Nanobody mutations against the Campylobacter SseB N-terminal domain-containing protein

The starting design was a nanobody modelled with all three CDR loops against an SseB protein N-terminal domain-containing protein from Campylobacter.

Target: MRENKPFQSLLQTQKHRSKHNKEGKMLDEILDDERFSAMMKEHVFECVEYLLQNDRPFSAMTNLDLVKFDPELPEYIKSTFNAPVIVFTLAGYTFNSAKLTPEELSFEAGFGKENFASVVSFPLGAIMQILVENSPILVNFSIYKSQKNQLEKSMSALMSNPNNKDLFKK

Starting nanobody: QVQLQESGGGLVQAGGSLRLSCKASGITVRLSIMTWYRQAPGKERELVALIVHVGLVSTVDSVKGRFTISRDNVQNTVYLEMNNLKPEDTAVYYCNALDGLSNRSYWGQGTQVTVSS

The predicted pose of the binder on its target:
């Protein structure tokens, strides 16, 4: 079983809603739009479905704040998660365990040096990139709104771990 | 051509403040993961703060509460606001961009920050 490495970070939430008065910068308005986000979720579903049906291993860069682990990860593993994103690799056993609905992806994965087993699940809108052989084949820059319209639980972590400083260097 | 240009470094007394800027061209800051690193003499380069595509931010524990990363997507610029500076913060500060379209990594040339006691 492949070990899943966390994205190292402290987390703060930023909102860009209702920016219609910002001249010459439509990008934020499109990426913050609910209809656009829903469209991107549908594309994520189709891409993951294709990869699973064709036996193609892949990775998913995912908003860690939306990920559920069952059983919960032990503290010594959770403390290594210093980034607001995590990259899951679906290959081998983890790939074969995957279950996909129009709303959710779940799979069994191992974590840490002891290969602690957990069932991972998250909404498809939490996927920021789908990668094959470390190359993004789909990117989703939209903001997944159903999760935190209330805002601000700055998730900057409480759980920061100095041992994970290399996450983006690879 | 991707270019990242850091500015705003300099010499400051302990307890002082600086704001670093990283102006990007050839990539879009909103579509990238932007990270500040620093490297003190004789030490390995270390991550200081980052901001991801969707706007979530992170800072390392050693600077938490003192440094804040932000971006201006219109100016295509990332900032590092540094307050209550300590001699231990003395380093060359580097901007890194991980392009969200290609996942290629780009580095600026760095800006020196020196904090005197």
């Amino acid at each position: 079983m492949r070990e899943n490495k966390p994205f190292q970070s402290l987390l703060q939430t930023q909102k860009h809603r209702s920016k219609h008065n910002k001249e010459g910068k439509m990008l934020d308005e499109i990426l913050d739009d609910e209809r656009f986000s829903a469209m991107m979720k549908e594309h994520v579903f189709e891409c993951v479905e294709y990869l699973l049906q064709n036996d193609r291993p892949f990775s998913a860069m995912t908003n860690l704040d939306l990920v559920k682990f069952d059983p919960e990860l032990p503290e010594y593993i959770k403390s290594t998660f210093n980034a607001p994103v995590i990259v899951f690799t679906l290959a081998g056993y983890t790939f074969n365990s995957a279950k996909l609905t129009p709303e959710e992806l779940s799979f069994e994965a191992g974590f840490g040096k002891e290969n602690f087993a957990s069932v991972v699940s998250f909404p498809l809108g939490a996927i920021m990139q789908i990668l094959v052989e470390n190359s993004p084949i789909l990117v989703n820059f939209s903001i997944y709104k159903s999760q935190k319209n209330q805002l601000e639980k700055s998730m900057s972590a409480l759980m920061s771990n100095p041992n994970n400083k290399d996450l983006f260097k690879k | 051509q991707v270019q990242l240009q850091e500015s705003g470094g300099g010499l400051v007394q302990a307890g002082g403040s600086l704001r670093l800027s990283c102006k990007a061209s050839g990539i879009t800051v909103r579509l990238s993961i932007m990270t500040w690193y620093r490297q003190a003499p004789g030490k390995e380069r270390e991550l200081v703060a980052l901001i991801v595509h969707v706007g979530l931010v992170s800072t390392v524990d050693s600077v938490k509460g003192r440094f804040t990363i932000s971006r201006d997507n219109v100016q295509n610029t990332v900032y590092l606001e540094m307050n209550n500076l300590k001699p231990e913060d003395t380093a060359v500060y580097y901007c890194n961009a991980l392009d969200g379209l290609s996942n290629r990594s780009y580095w600026g040339q760095g800006t020196q920050v020196t904090v005197s006691s």

Residues are numbered sequentially along each chain, not by an antibody scheme. In CDR1, R30 formed a salt bridge with target D28, and L31 lay against target L27 and F141. CDR2 covered target P84, M128 and F141, while G100 and N103 in CDR3 hydrogen-bonded to target Q129. All structures and binding outcomes here are computational estimates, and none was measured. Each variant was made from the best design so far, the template, and compared with it.

1. L to I at position 56 was predicted to bind more weakly. This CDR2 leucine had rested on target N63 and P84, and the variant could not be placed reliably. Branching nearer the backbone may have spoiled the fit.

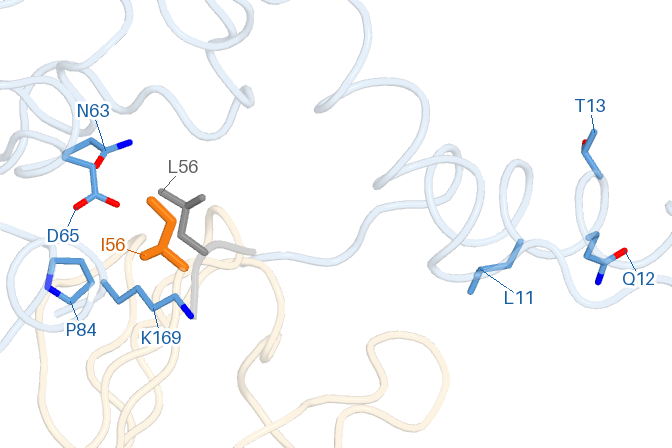
L to I at 56 near target N63 and P84, with the old side chain gray, the new one orange and target residues blue. Throughout, dashed lines are the polar contacts of just the one model drawn; the text counts only contacts that most of the models share.

2. I to R at position 33, with N to G at 103, ranked far lower. I33 in CDR1 had touched target F7, and N103 had bonded to target Q129. No dependable pose emerged; either the added charge or the missing amide could have been responsible.

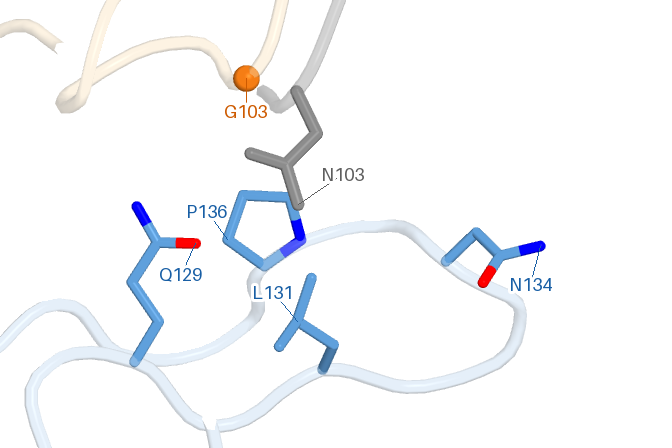
N to G at 103, with target Q129, L131 and N134.

3. I to Q at position 51 and G to Q at 55 together gave a large predicted loss. Neither CDR2 residue had held a steady target contact, and the new pose was uncertain, so the contacts offered no explanation.

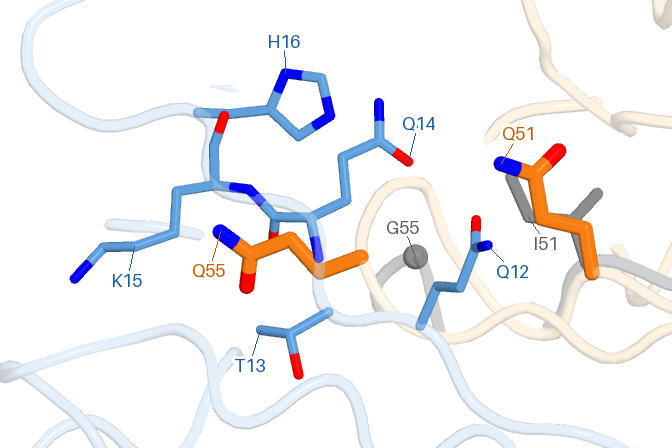
The glutamines at 51 and 55 laid onto the template's pose, near target Q12 to H16.

4. I to L at position 51 also ranked far lower, with no trustworthy pose. Since even this conservative mutation fared badly away from the contact surface, I51 may support the shape of CDR2.

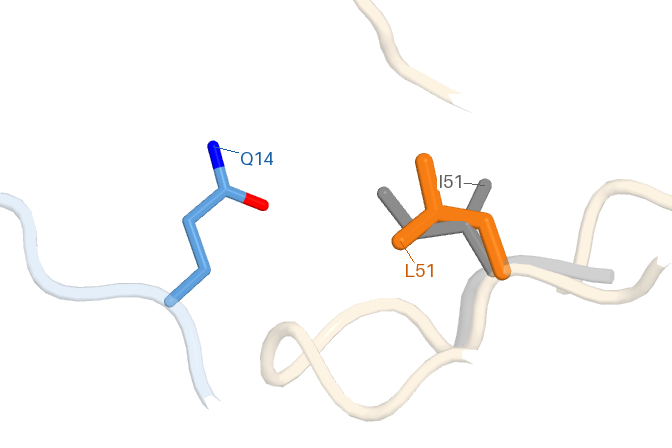
I to L at 51 laid onto the template's pose, near target Q14.

5. V to R at position 54, with S to L at 102, was expected to hurt badly. V54 in CDR2 had packed against target M128, whereas S102 in CDR3 had no steady partner. The variant's placement was unresolved. Arginine may suit that nonpolar contact poorly, but its effect was not isolated.

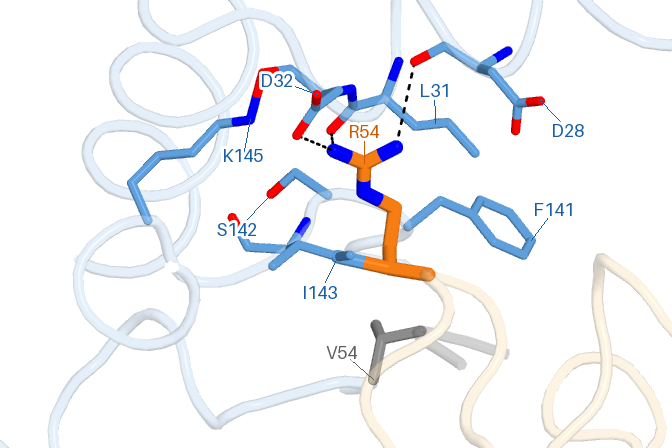
V to R at 54, with target D28, F141 and I143.

6. With N to F at position 103, predicted affinity was much lower. A phenyl ring cannot replace the amide's hydrogen bond to target Q129, and no convincing complex was found. That suggested a need for polar bonding here.

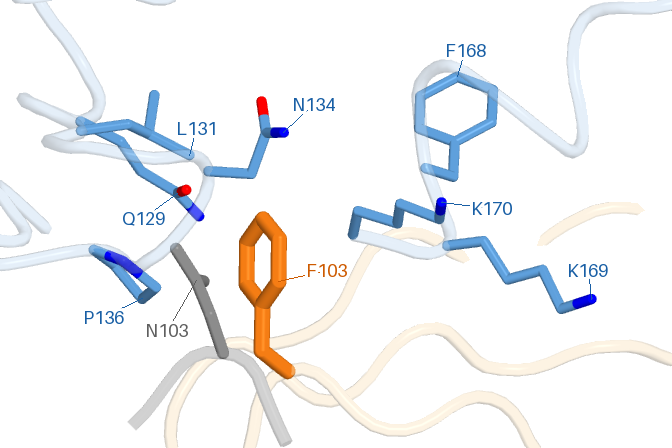
N to F at 103, with target Q129, L131 and P136.

7. S to T at position 58 ranked lower. The CDR2 serine had only grazed target N82, and the variant's pose was unreliable. So light a contact did not explain the cost of one methyl group.

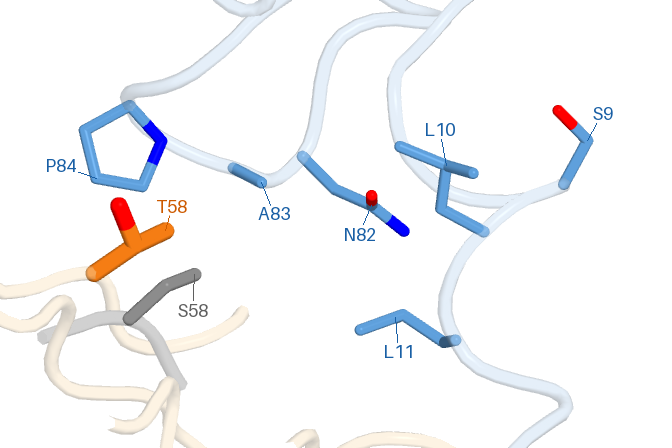
S to T at 58, with target N82, A83 and P84.

8. V to D at position 57, with S to V at 58, was predicted to bind far more weakly and had no settled pose. V57 had made no regular target contact. Valine, like threonine, may crowd position 58, though the new charge in CDR2 could equally have mattered.

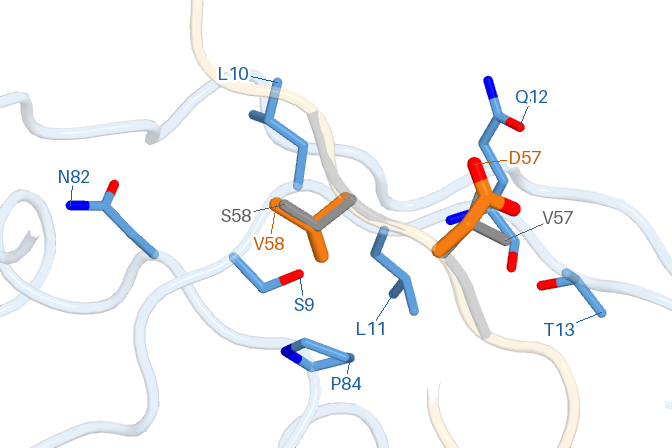
V to D at 57 and S to V at 58 laid onto the template's pose, near target N82 and P84.

9. L to M at position 50 gave a predicted gain and became the template. At the base of CDR2, leucine had touched target P84; methionine reached both A83 and P84. The pose shifted, and binder I33 now met target M61. The longer, more flexible side chain probably let the nanobody settle better against this loop.

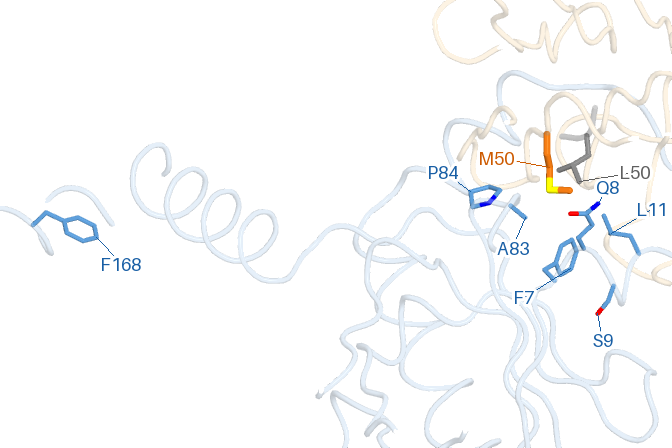
L to M at 50, with target A83 and P84.

10. V to T at position 52 ranked far lower, and its pose was doubtful. In the template, this CDR2 valine sat against target P84, V85 and M128. Threonine is nearly the same shape, so the likely problem was a hydroxyl among nonpolar neighbours.

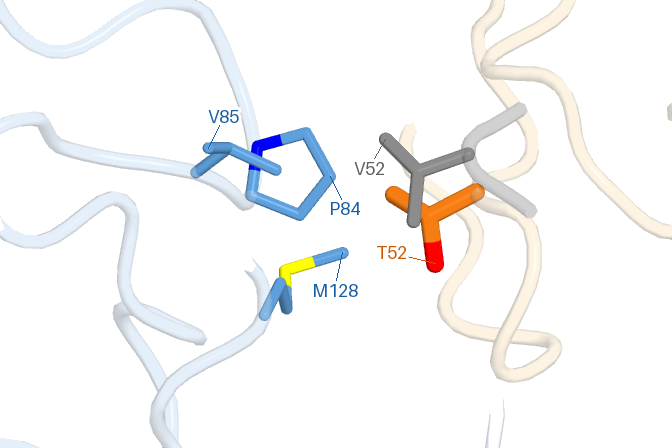
V to T at 52, with target P84, V85 and M128.

11. L to F at position 56, with R to H at 104, brought a large predicted loss and no credible pose. L56 had still contacted target N63 and P84, while R104 in CDR3 lacked a steady partner. The ring may have fitted poorly, but the two effects could not be separated.

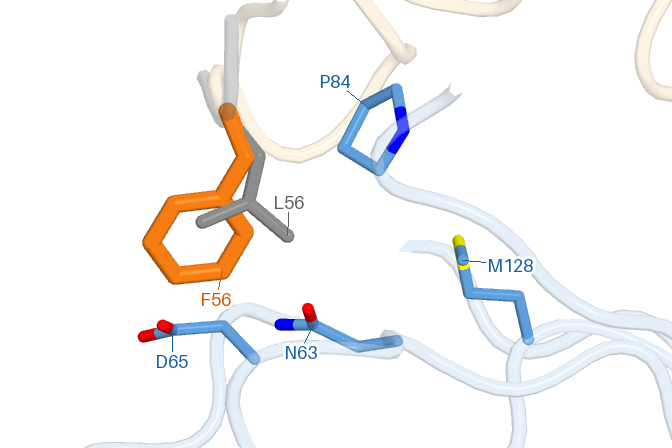
L to F at 56, with target N63, D65 and P84.

12. S to T at position 58, with G to I at 100, was expected to hurt considerably. S58 had by then packed on target P84, and the G100 backbone had bonded to target Q129. The variant could not be positioned with confidence. Threonine had already ranked lower alone, leaving isoleucine's share unclear.

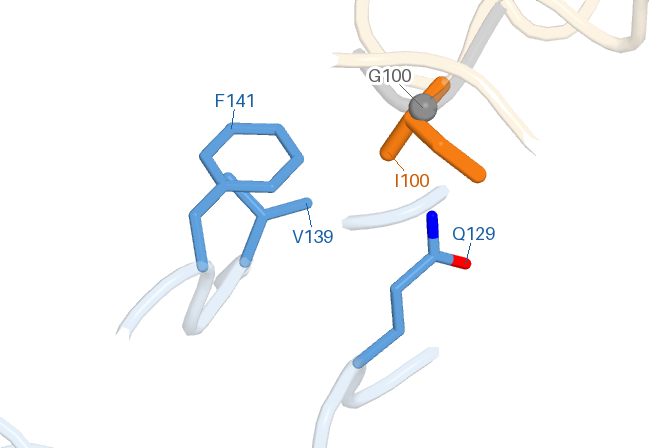
G to I at 100 laid onto the template's pose, near target Q129, V139 and F141.

13. R to M at position 104 was predicted to bind more weakly. Neither side chain engaged the target consistently, and binder N103 even gained a contact with target P136. The contacts did not account for the loss.

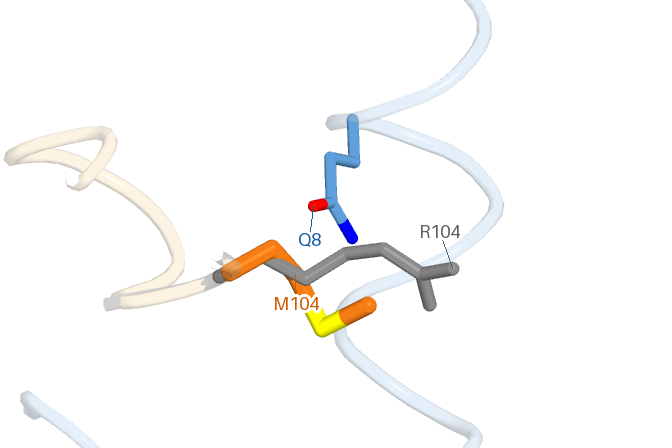
R to M at 104 near target Q8, with the old binder laid onto the new pose.

14. G to L at position 100 was predicted to bind more tightly and was carried forward. Leucine kept the backbone bond to target Q129 and added packing against target M61, V139 and F141, apparently filling a hydrophobic space that glycine left empty. As the pose shifted, binder N103 reached target P136 and bonded to the N134 backbone. Binder H53 gained a bond to the target N140 backbone, while R30 lost its bond to that of F141.

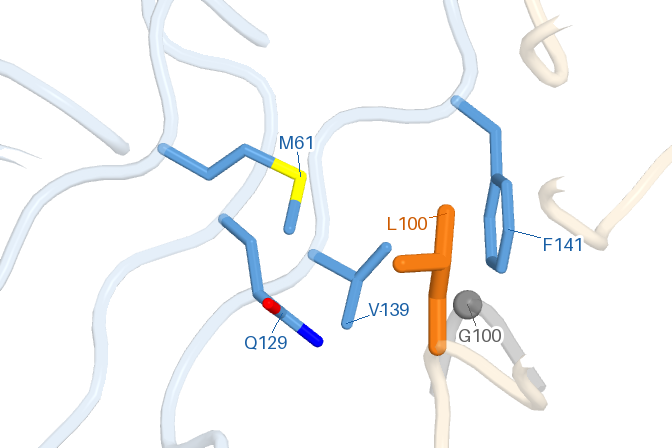
G to L at 100, with target M61, Q129, V139 and F141 and the old binder laid onto the new pose.

15. H to F at position 53, with V to I at 54, ranked higher, and both mutations entered the template. In CDR2, phenylalanine kept histidine's contacts with target M128 and F141 but gave up the N140 bond. Isoleucine retained target I143 and added M128. Binder V52 and L101 picked up target M128 and V139 respectively, while R30 lost target L31 and L56 lost target N63. Fuller hydrophobic coverage plausibly outweighed the losses, though neither mutation was tested alone.

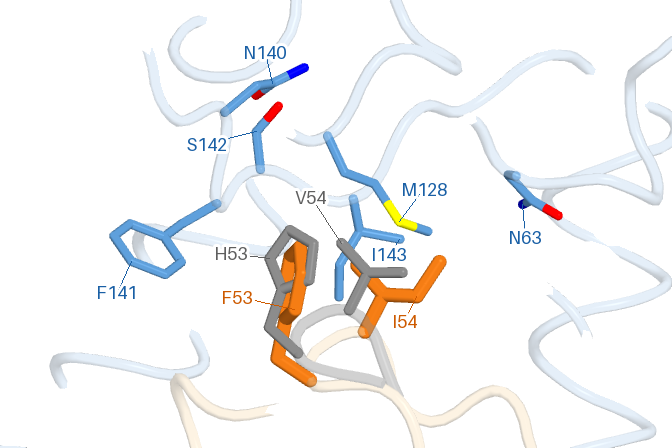
H to F at 53 and V to I at 54, with target M128, F141 and I143.

16. For F to E at position 53, with N to S at 103, predicted affinity was far lower. Glutamate kept target F141 but lost M128. Serine kept only target P136, losing L131 and the bonds to Q129 and N134. New contacts elsewhere, including a bond from binder S58 to the target N82 backbone, did not compensate. A charge on the hydrophobic patch and a shorter polar side chain may both have contributed.

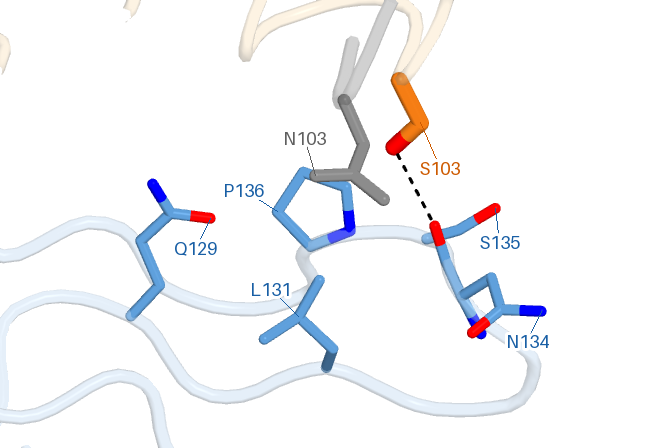
N to S at 103, with target Q129, L131, N134 and P136.

The best design was variant 15, carrying M50, F53, I54 and L100. It ranked far above the start, and its interface was predicted with confidence.

Final nanobody: QVQLQESGGGLVQAGGSLRLSCKASGITVRLSIMTWYRQAPGKERELVAMIVFIGLVSTVDSVKGRFTISRDNVQNTVYLEMNNLKPEDTAVYYCNALDLLSNRSYWGQGTQVTVSS

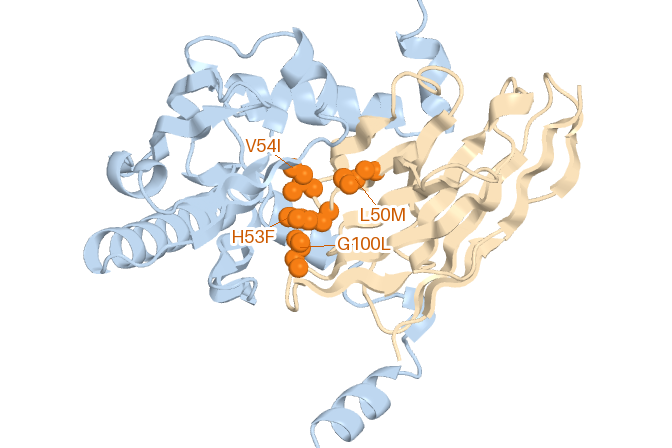
The final complex, with the target pale blue, the binder pale orange and side chains that differ from the start as orange spheres.

Against this target, the predictions favored hydrophobic coverage with a few polar anchors. In CDR2, that meant flexible M50 on target A83 and P84, nonpolar V52 on target P84, V85 and M128, and the F53 and I54 pair over target M128, F141 and I143. In CDR3, they favored leucine at 100 against target M61, V139 and F141, and asparagine at 103 bonding to target Q129 and N134. The binder's R30 salt bridge to target D28 and the packing of its L31 and L101 on target F141 persisted, but were never tested by mutation.

The predictions argued against a hydroxyl at 52, an aromatic ring at 103 and, less certainly, charges at 33, 53 or 54, which were tried only alongside other mutations. They also favored keeping I51, L56, S58 and R104, where substitutions ranked lower even when they were conservative or made no steady contact with the target.